Designing a minibinder against cytochrome c from Terriglobus albidus

Target sequence: MRRLLMLTLMATSTLGAAVTADRLTELRARMDALQDMRDDLRDALDTKDGAKTAALSGEIVRLLQQDQAVWKEQGFDDVLKINQGTIELAEKIGSQAKNGETQHALESYLALQKSCASCHDLHPEKRVH

Starting binder sequence: SDLDFMTRREFRAYISELWDEMERRVERNGGLTPSELASYFSLMSEAAAAALRGEALRRARAAS

Computed backbone of the complex, before any changes:
């Protein structure tokens, strides 16, 4: 009875839920850090600081990879695909800055910002009836 | 809506408000459903687009 009650309570607590409090807190922290890092990345690009650009690009990749598990668990396939493309853009920014391709790195940064903004059509109701 | 542009400060404040509302909903309901999470992220994406438009406008005016 206690084992069934614990399973029932867990199911009831998460009935229809995508994320719990701990998962949401972790997700918020990563998204806040990503926003700060993207702002800092723009400043590093504007000052042509290649070492800082590469370091920030690497940290952005790492945090986006941690987000992949959330998108996969929630079945957000469009977000997962966008996230994969955002990772590639972040890697490209670092490489371009190291090669002295400052204008191309800035163009890749703008594409990254658009990629981060392009999650506006997340409708579970588009799934099969 | 009339939110075609946002400053960085307006964007950060709005995003923070949406996260605060998500946290209140989790406390009340024990979690967020996929539909709820998608709805909040959609609002965040709209705000992010407005913030990008605002930044583009400010950069264009600074370059002139």
């Amino acid at each position: 009875m206690r084992r069934l009650l614990m399973l029932t309570l867990m199911a009831t607590s998460t009935l229809g839920a995508a994320v719990t409090a701990d998962r949401l807190t972790e997700l918020r922290a990563r998204m806040d850090a990503l926003q700060d890092m993207r702002d800092d990345l723009r400043d590093a690009l504007d000052t042509k600081d290649g070492a800082k650009t590469a370091a920030l690009s690497g940290e952005i990749v790492r945090l986006l990879q941690q987000d992949q598990a959330v998108w996969k668990e929630q079945g957000f396939d469009d977000v997962l695909k966008i996230n994969q493309g955002t990772i590639e853009l972040a890697e490209k920014i670092g490489s371009q800055a190291k090669n002295g391709e400052t204008q191309h790195a800035l163009e890749s940064y703008l594409a990254l910002q658009k990629s981060c903004a392009s999650c506006h059509d997340l409708h579970p109701e588009k799934r099969v009836h | 809506s009339d939110l075609d542009f946002m400053t960085r400060r307006e964007f950060r404040a709005y995003i923070s408000e949406l996260w605060d509302e998500m946290e209140r909903r989790v406390e009340r309901n024990g979690g967020l459903t996929p539909s709820e999470l998608a709805s909040y992220f959609s609002l965040m994406s709209e705000a992010a687009a407005a913030a990008l438009r605002g930044e583009a406008l400010r950069r264009a005016r600074a370059a002139s």

All structures and binding effects described here were computed, not measured, and may be mistaken.

The first design put serine in place of the binder's Arg12 and glutamine in place of Glu55. Arg12 had lain against the target's Gln35 and formed salt bridges with Asp36 and Asp39, while Glu55 had paired with target Arg42. It ranked far worse than the start. Neither new residue kept a steady contact, the binder shifted, and its Arg59 lost a salt bridge to target Asp46. Removing complementary charges was the likely cost, though the two replacements cannot be separated.

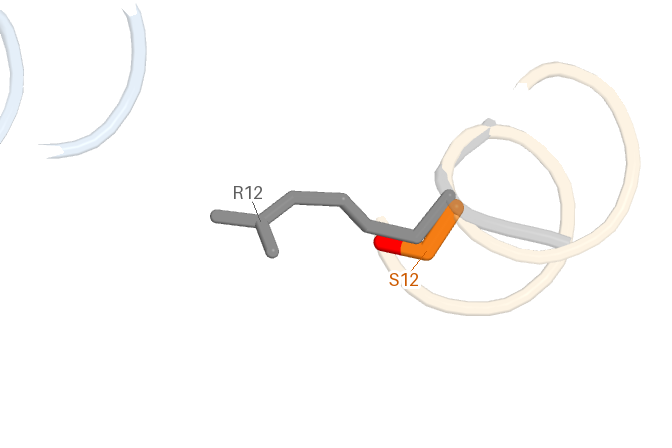
Serine in place of Arg12, with the old binder overlaid on the new pose and no target residue near enough to draw; close-ups show old side chains gray, new ones orange and the target blue. Dashes in these pictures mark polar contacts in a single prediction; the description keeps to bonds found in a majority of the models.

Next came leucine in place of binder Val26, which touched target Ala21, and arginine in place of Leu52, which rested on target Gln113 and Lys114. The pair was predicted to bind worse. Leu26 reached Thr20 and Leu24 as well, and Arg52 added a hydrogen bond to the Gln113 backbone, but the pose moved. Extra bulk, or a positive charge beside Lys114, may have outweighed those gains.

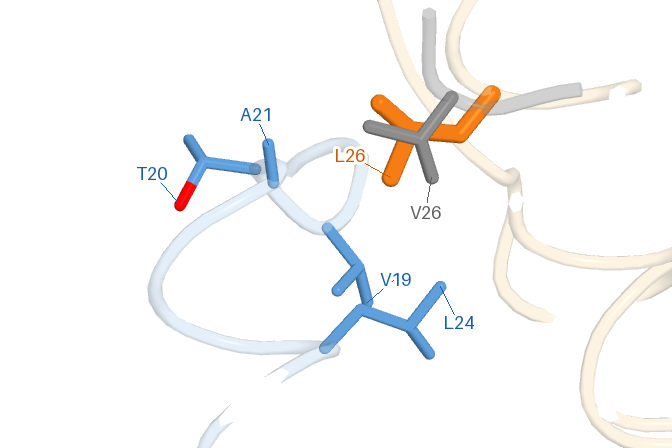
Leucine in place of Val26, beside target Val19, Thr20, Ala21 and Leu24.

Tryptophan was tried in place of Leu32, a binder loop residue that touched target Leu24 and made a backbone hydrogen bond with Val19. Predicted binding fell sharply, and no reliable pose emerged. Tryptophan has the same backbone groups, so its large ring may simply have kept the loop from approaching the target.

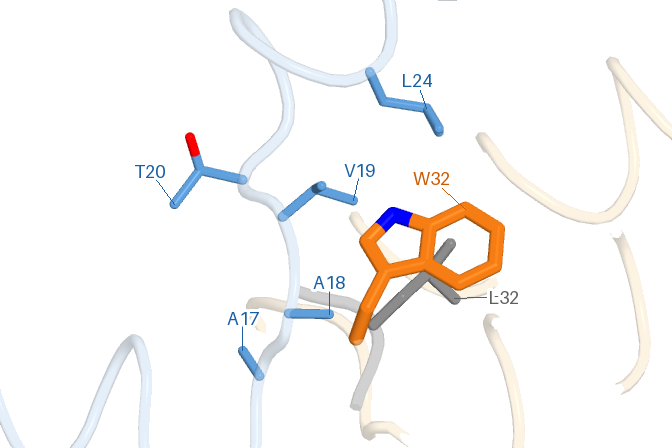
Tryptophan in place of Leu32, overlaid on the earlier pose near target Val19 and Leu24.

In the binder's first helix, proline went in place of Ser16, which hydrogen-bonded to target Arg28. This design came out far behind in the prediction, with its placement uncertain. Proline lacks both the hydroxyl and the backbone NH, so it probably disturbed the helix as well as losing that bond.

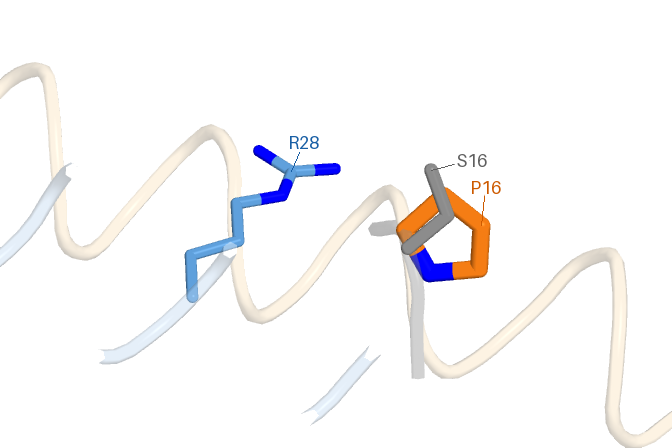
Proline in place of Ser16, overlaid on the earlier pose near target Arg28.

Glycine was then put in place of Ser45 in the binder's second helix, where the serine touched target Cys119 and hydrogen-bonded to the backbone of Ala117 and Cys119. The design ranked better and became the best so far. Gly45 only grazed the target, but binder Arg8 gained a salt bridge to Asp39, Pro34 reached Gln74 and Ala38 reached Phe76, while Arg59 let go of Arg42 and Asp46. Removing the side chain perhaps let the helix settle more favorably, despite the lost hydrogen bonds.

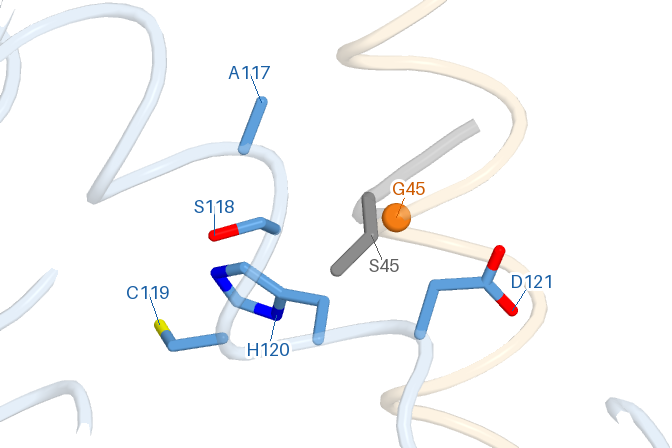
Glycine in place of Ser45, facing target Ala117 through Asp121.

With Gly45 carried forward, isoleucine was tried in place of binder Ala48, which sat against target Ala117. The replacement was predicted to diminish binding greatly, and the complex could not be modelled with confidence. Where two alanines meet, there is probably little room for a branched side chain.

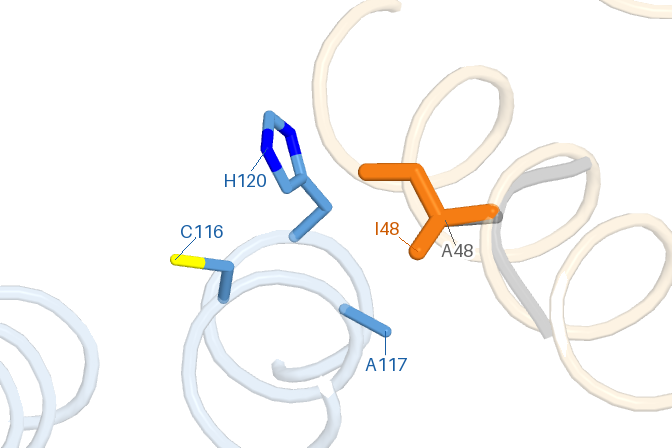
Isoleucine in place of Ala48, overlaid on the earlier pose near target Cys116, Ala117 and His120.

Another design combined glutamine in place of binder Arg8, arginine in place of Asp20 and serine in place of Leu32. The old residues had made salt bridges to target Asp39 and Arg28 and the backbone bond to Val19, respectively. It ranked far below the best design so far and found no dependable pose. Arg20 would face another arginine, a plausible source of repulsion, but any of the three could have contributed.

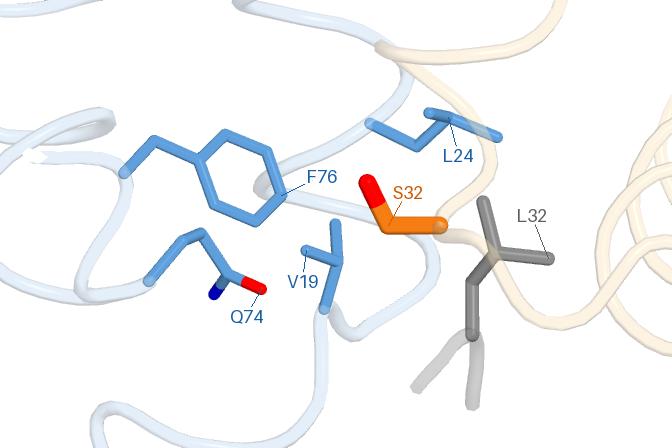
Serine in place of Leu32, overlaid on the earlier pose near target Val19, Leu24, Gln74 and Phe76.

Isoleucine in place of binder Leu37 was paired with lysine in place of Arg59. Leu37 had nestled against target Gln74 and Phe76, and Arg59 had been near the like-charged Arg42. The prediction was for much weaker binding, with no clear docking position. Both replacements are conservative, and the contacts offer no firm explanation, although isoleucine's branch near the backbone might fit poorly against Phe76.

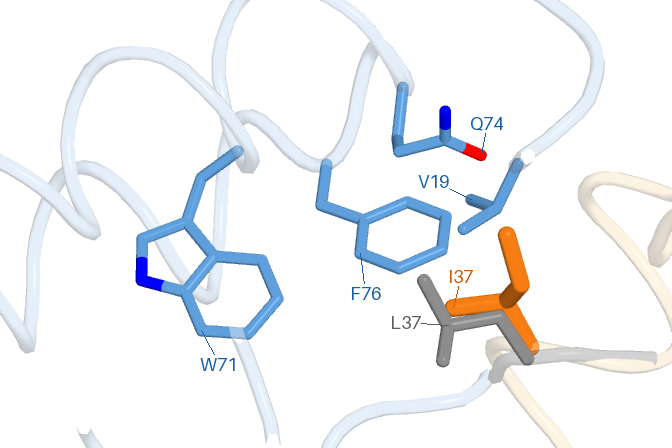
Isoleucine in place of Leu37, overlaid on the earlier pose near target Trp71, Gln74 and Phe76.

The binder next received aspartate in place of Trp19, tryptophan in place of Pro34 and leucine in place of Gly45. Trp19 had covered target Leu24, Leu27, Arg28 and Met31, Pro34 had touched Gln74 and Phe76, and Gly45 had skimmed the region around His120. This combination ranked far worse. The binder docked differently, with Asp19 pairing with Arg28 but close to target Asp32, Trp34 spreading from Ala17 to Phe76, and Leu45 meeting Met31 and Asn83. Stripping a hydrophobic anchor while adding bulk elsewhere probably undid the original fit.

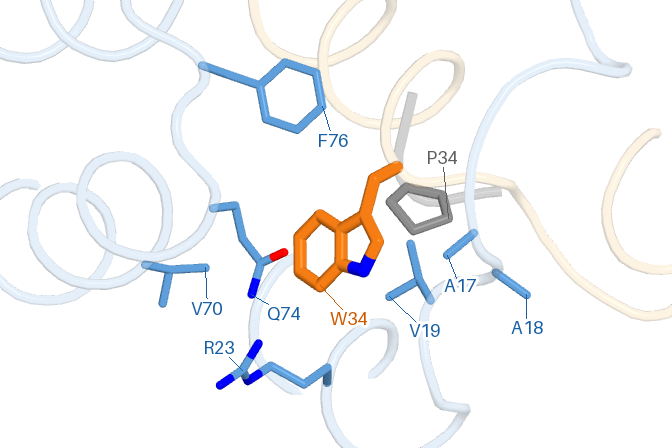
Tryptophan in place of Pro34, with the old binder overlaid on the new pose, near target Ala17, Val19, Arg23 and Phe76.

Methionine was tried in place of binder Phe11, which brushed target Gln35, along with tyrosine in place of Glu46, which had no persistent contact. The ranking hardly moved, and neither was kept. Met11 still only brushed Gln35 and Tyr46 found no steady partner, although binder Phe41 gained a backbone hydrogen bond to target His120. Both positions seemed peripheral in this pose.

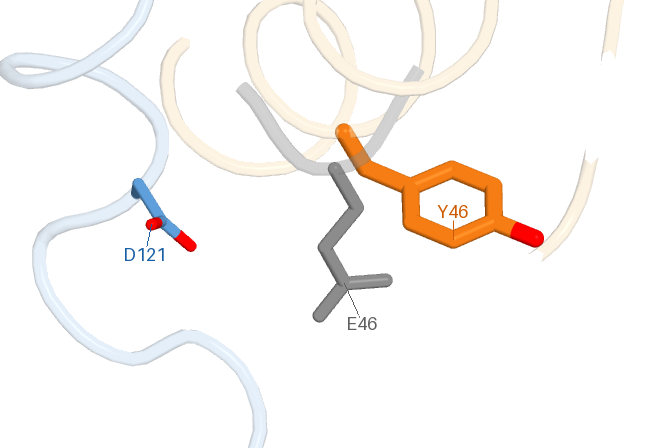
Tyrosine in place of Glu46, near target Asp121.

Alanine in place of binder Glu23 came with tyrosine in place of Leu32. Glu23 had lain against target Leu24 and formed a salt bridge with Arg28, and Leu32 had supplied the backbone bond to Val19. Together they were predicted to bind much more weakly, without a trustworthy pose. Tyrosine may have crowded the loop as tryptophan seemed to, but the shortened side chain at 23 could also be responsible.

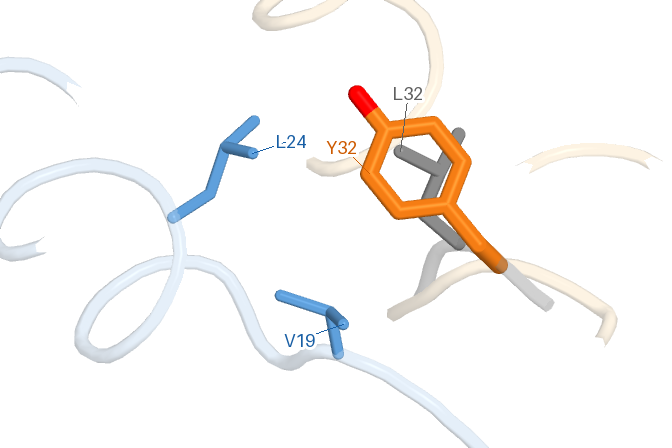
Tyrosine in place of Leu32, overlaid on the earlier pose near target Val19 and Leu24.

Leucine then went in place of both Glu23, the binder's contact with target Leu24 and Arg28, and Val26, which now touched Ala21 and Leu24. This came out far behind in the prediction, and the pose was unreliable. Leu26 had now appeared in two poorer designs, hinting at limited space, though it was never tested alone.

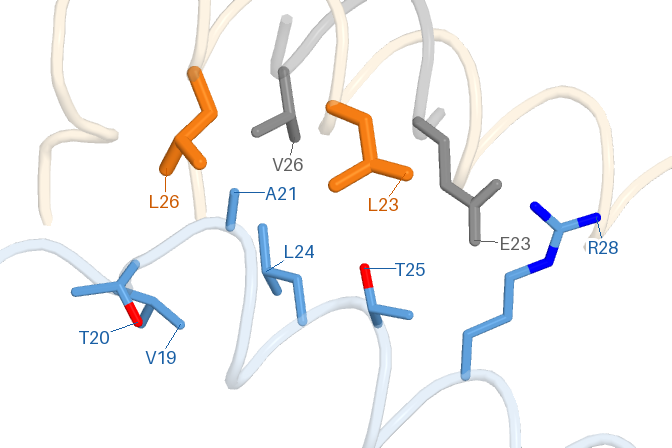
Leucine in place of Val26 and Glu23, near target Ala21, Leu24 and Arg28.

Isoleucine in place of binder Ser16 was combined with tyrosine in place of Leu32, at the positions bonded to target Arg28 and Val19. The design ranked far worse, and no convincing complex formed in the model. Isoleucine offers Arg28 no polar side-chain partner, and the loop again carried a bulky ring; either might have sufficed.

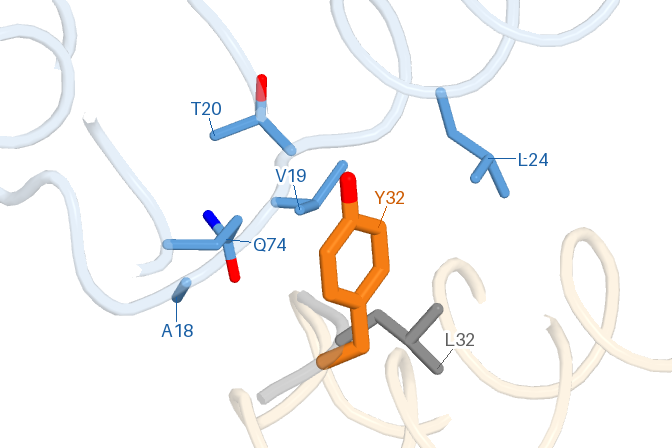
Tyrosine in place of Leu32, overlaid on the earlier pose near target Ala18, Val19 and Leu24.

Asparagine was tried by itself in place of binder Glu23, which touched target Leu24 and paired with Arg28. Binding was predicted to be far weaker, and the binder's position became uncertain. Lost charge pairing may have mattered in this design, as may asparagine's shorter reach and poorer fit in a helix.

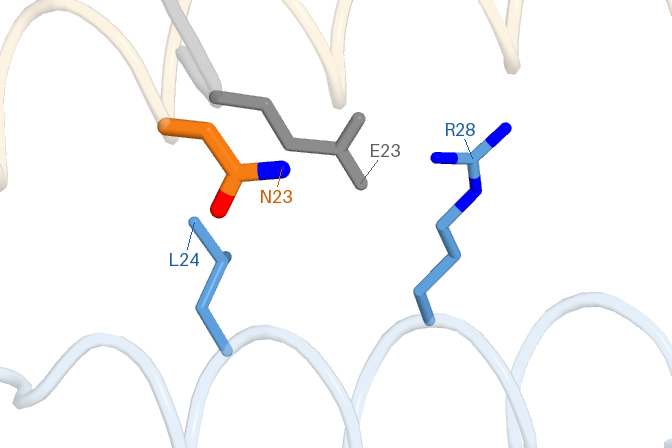
Asparagine in place of Glu23, near target Leu24 and Arg28.

Phenylalanine went in place of binder Glu46, which still had no regular partner on the target. Predicted binding was essentially unchanged, and the glutamate stayed. Like tyrosine before it, the ring made no lasting contact, though binder Arg59 touched target Arg42 again. A hydrophobic group apparently had little to gain here.

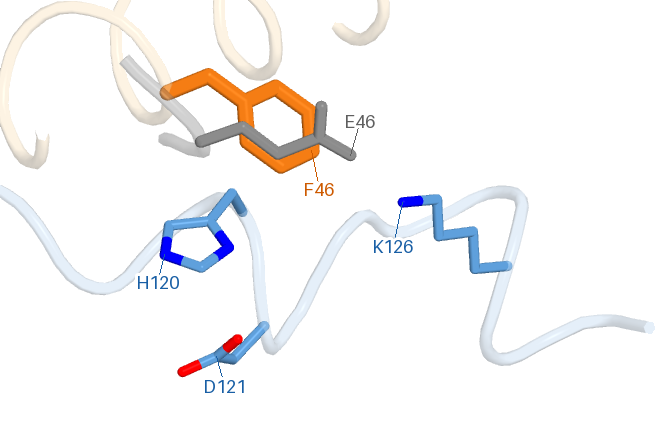
Phenylalanine in place of Glu46, near target His120, Asp121 and Lys126.

Alanine in place of Gly31 in the binder's loop was joined by methionine in place of Phe41. Gly31 had grazed target Val19, while Phe41 had pressed against Leu27, Met31, Trp71 and His120. The pair was predicted to boost binding, and both were carried forward. Ala31 now touched target Ala18, and Met41 retained only Trp71. The added methyl may have steadied the loop, or flexible methionine may have fitted more easily than a rigid ring; neither was tested separately.

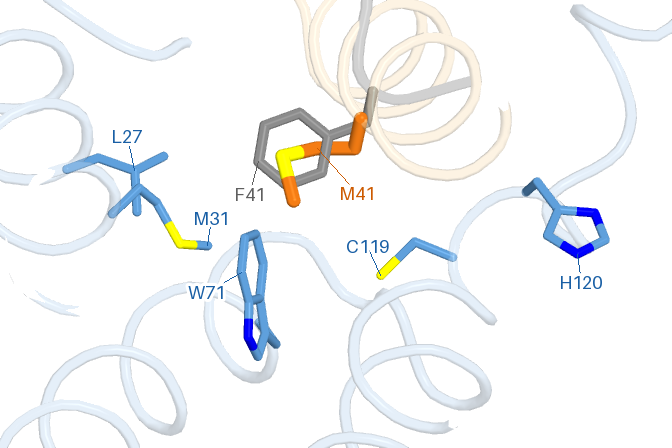
Methionine in place of Phe41, among target Leu27, Met31, Trp71, Cys119 and His120.

Aspartate was then put in place of binder Ser16, the hydrogen-bond partner of target Arg28. It ranked about level with the best design so far and was not retained. Asp16 made a salt bridge with Arg28 but also sat near target Asp32, and binder Pro34 lost touch with Phe76. Attraction and repulsion may have roughly cancelled.

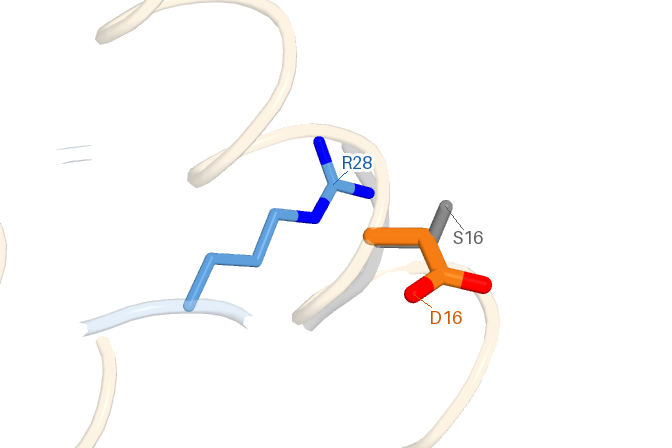
Aspartate in place of Ser16, beside target Arg28.

Lysine in place of binder Glu23 was combined with glycine in place of Ala49 and asparagine in place of Leu52. Glu23 had engaged target Leu24 and Arg28, Ala49 had lightly touched Ala117 and His120, and Leu52 had rested on Gln113 and Lys114. This design came out ahead in the prediction, and all three were kept. Lys23 only brushed Leu24, Gly49 just reached Ala117, and Asn52 hydrogen-bonded to the Gln113 backbone. Arg52 had made such a bond in a poorer design, so smaller residues along this helix may have mattered more, though none can be credited individually. The Glu23 salt bridge was dispensable here, and the contacts do not explain why lysine was tolerated when asparagine at 23 had fared so badly.

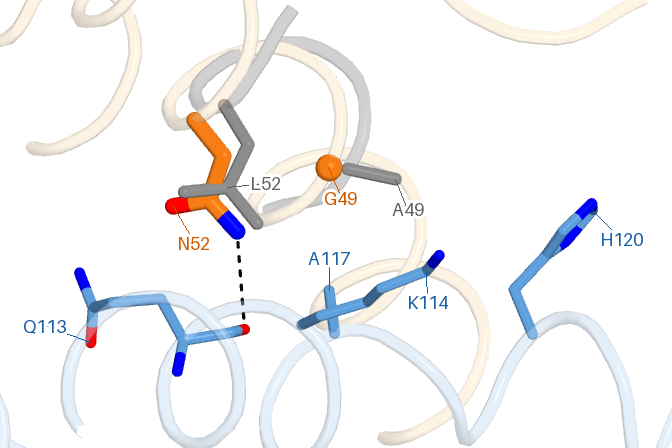
Asparagine in place of Leu52 and glycine in place of Ala49, near target Gln113, Lys114, Ala117 and His120.

That design was the best overall, carrying Lys23, Ala31, Met41, Gly45, Gly49 and Asn52. It ranked far better than the start, and its interface was predicted with confidence.

Final binder sequence: SDLDFMTRREFRAYISELWDEMKRRVERNGALTPSELASYMSLMGEAAGAANRGEALRRARAAS

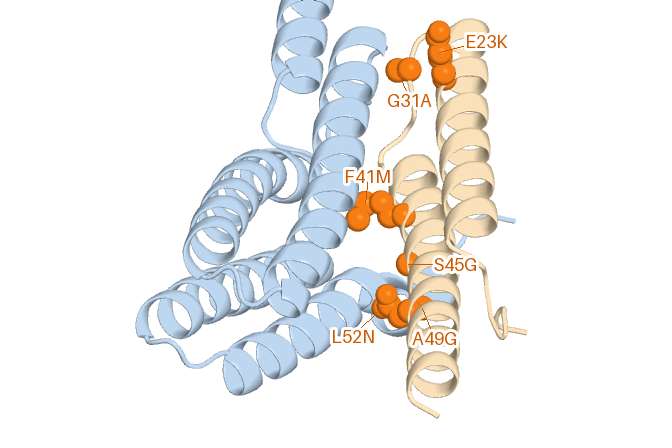
The final complex, with the target pale blue, the binder pale orange and side chains that differ from the start as orange spheres.

The predictions favor a binder whose first helix covers the target's Leu24, Leu27 and Met31 with a large hydrophobic residue such as Trp19 and matches the nearby charges. Binder Arg12 pairs with target Asp36 and Asp39, while Asp20 and a small polar residue at 16 engage target Arg28. Position 23 depends on context and need not be acidic. In the binder's loop, leucine is favored at 32, whose backbone bonds to target Val19.

Along the second helix, the predictions favor Pro34, Leu37 and Ala38 around target Phe76, methionine at 41 against Trp71, very small residues at 45, 48 and 49 facing the stretch around Ala117, and a compact polar residue at 52 for the Gln113 backbone. They argue against proline at 16, bulky rings at 32 and a branched side chain at 48, and they show no gain from aromatics at 46. Added contacts alone were a poor guide, since trimming side chains on the second helix accompanied every predicted improvement.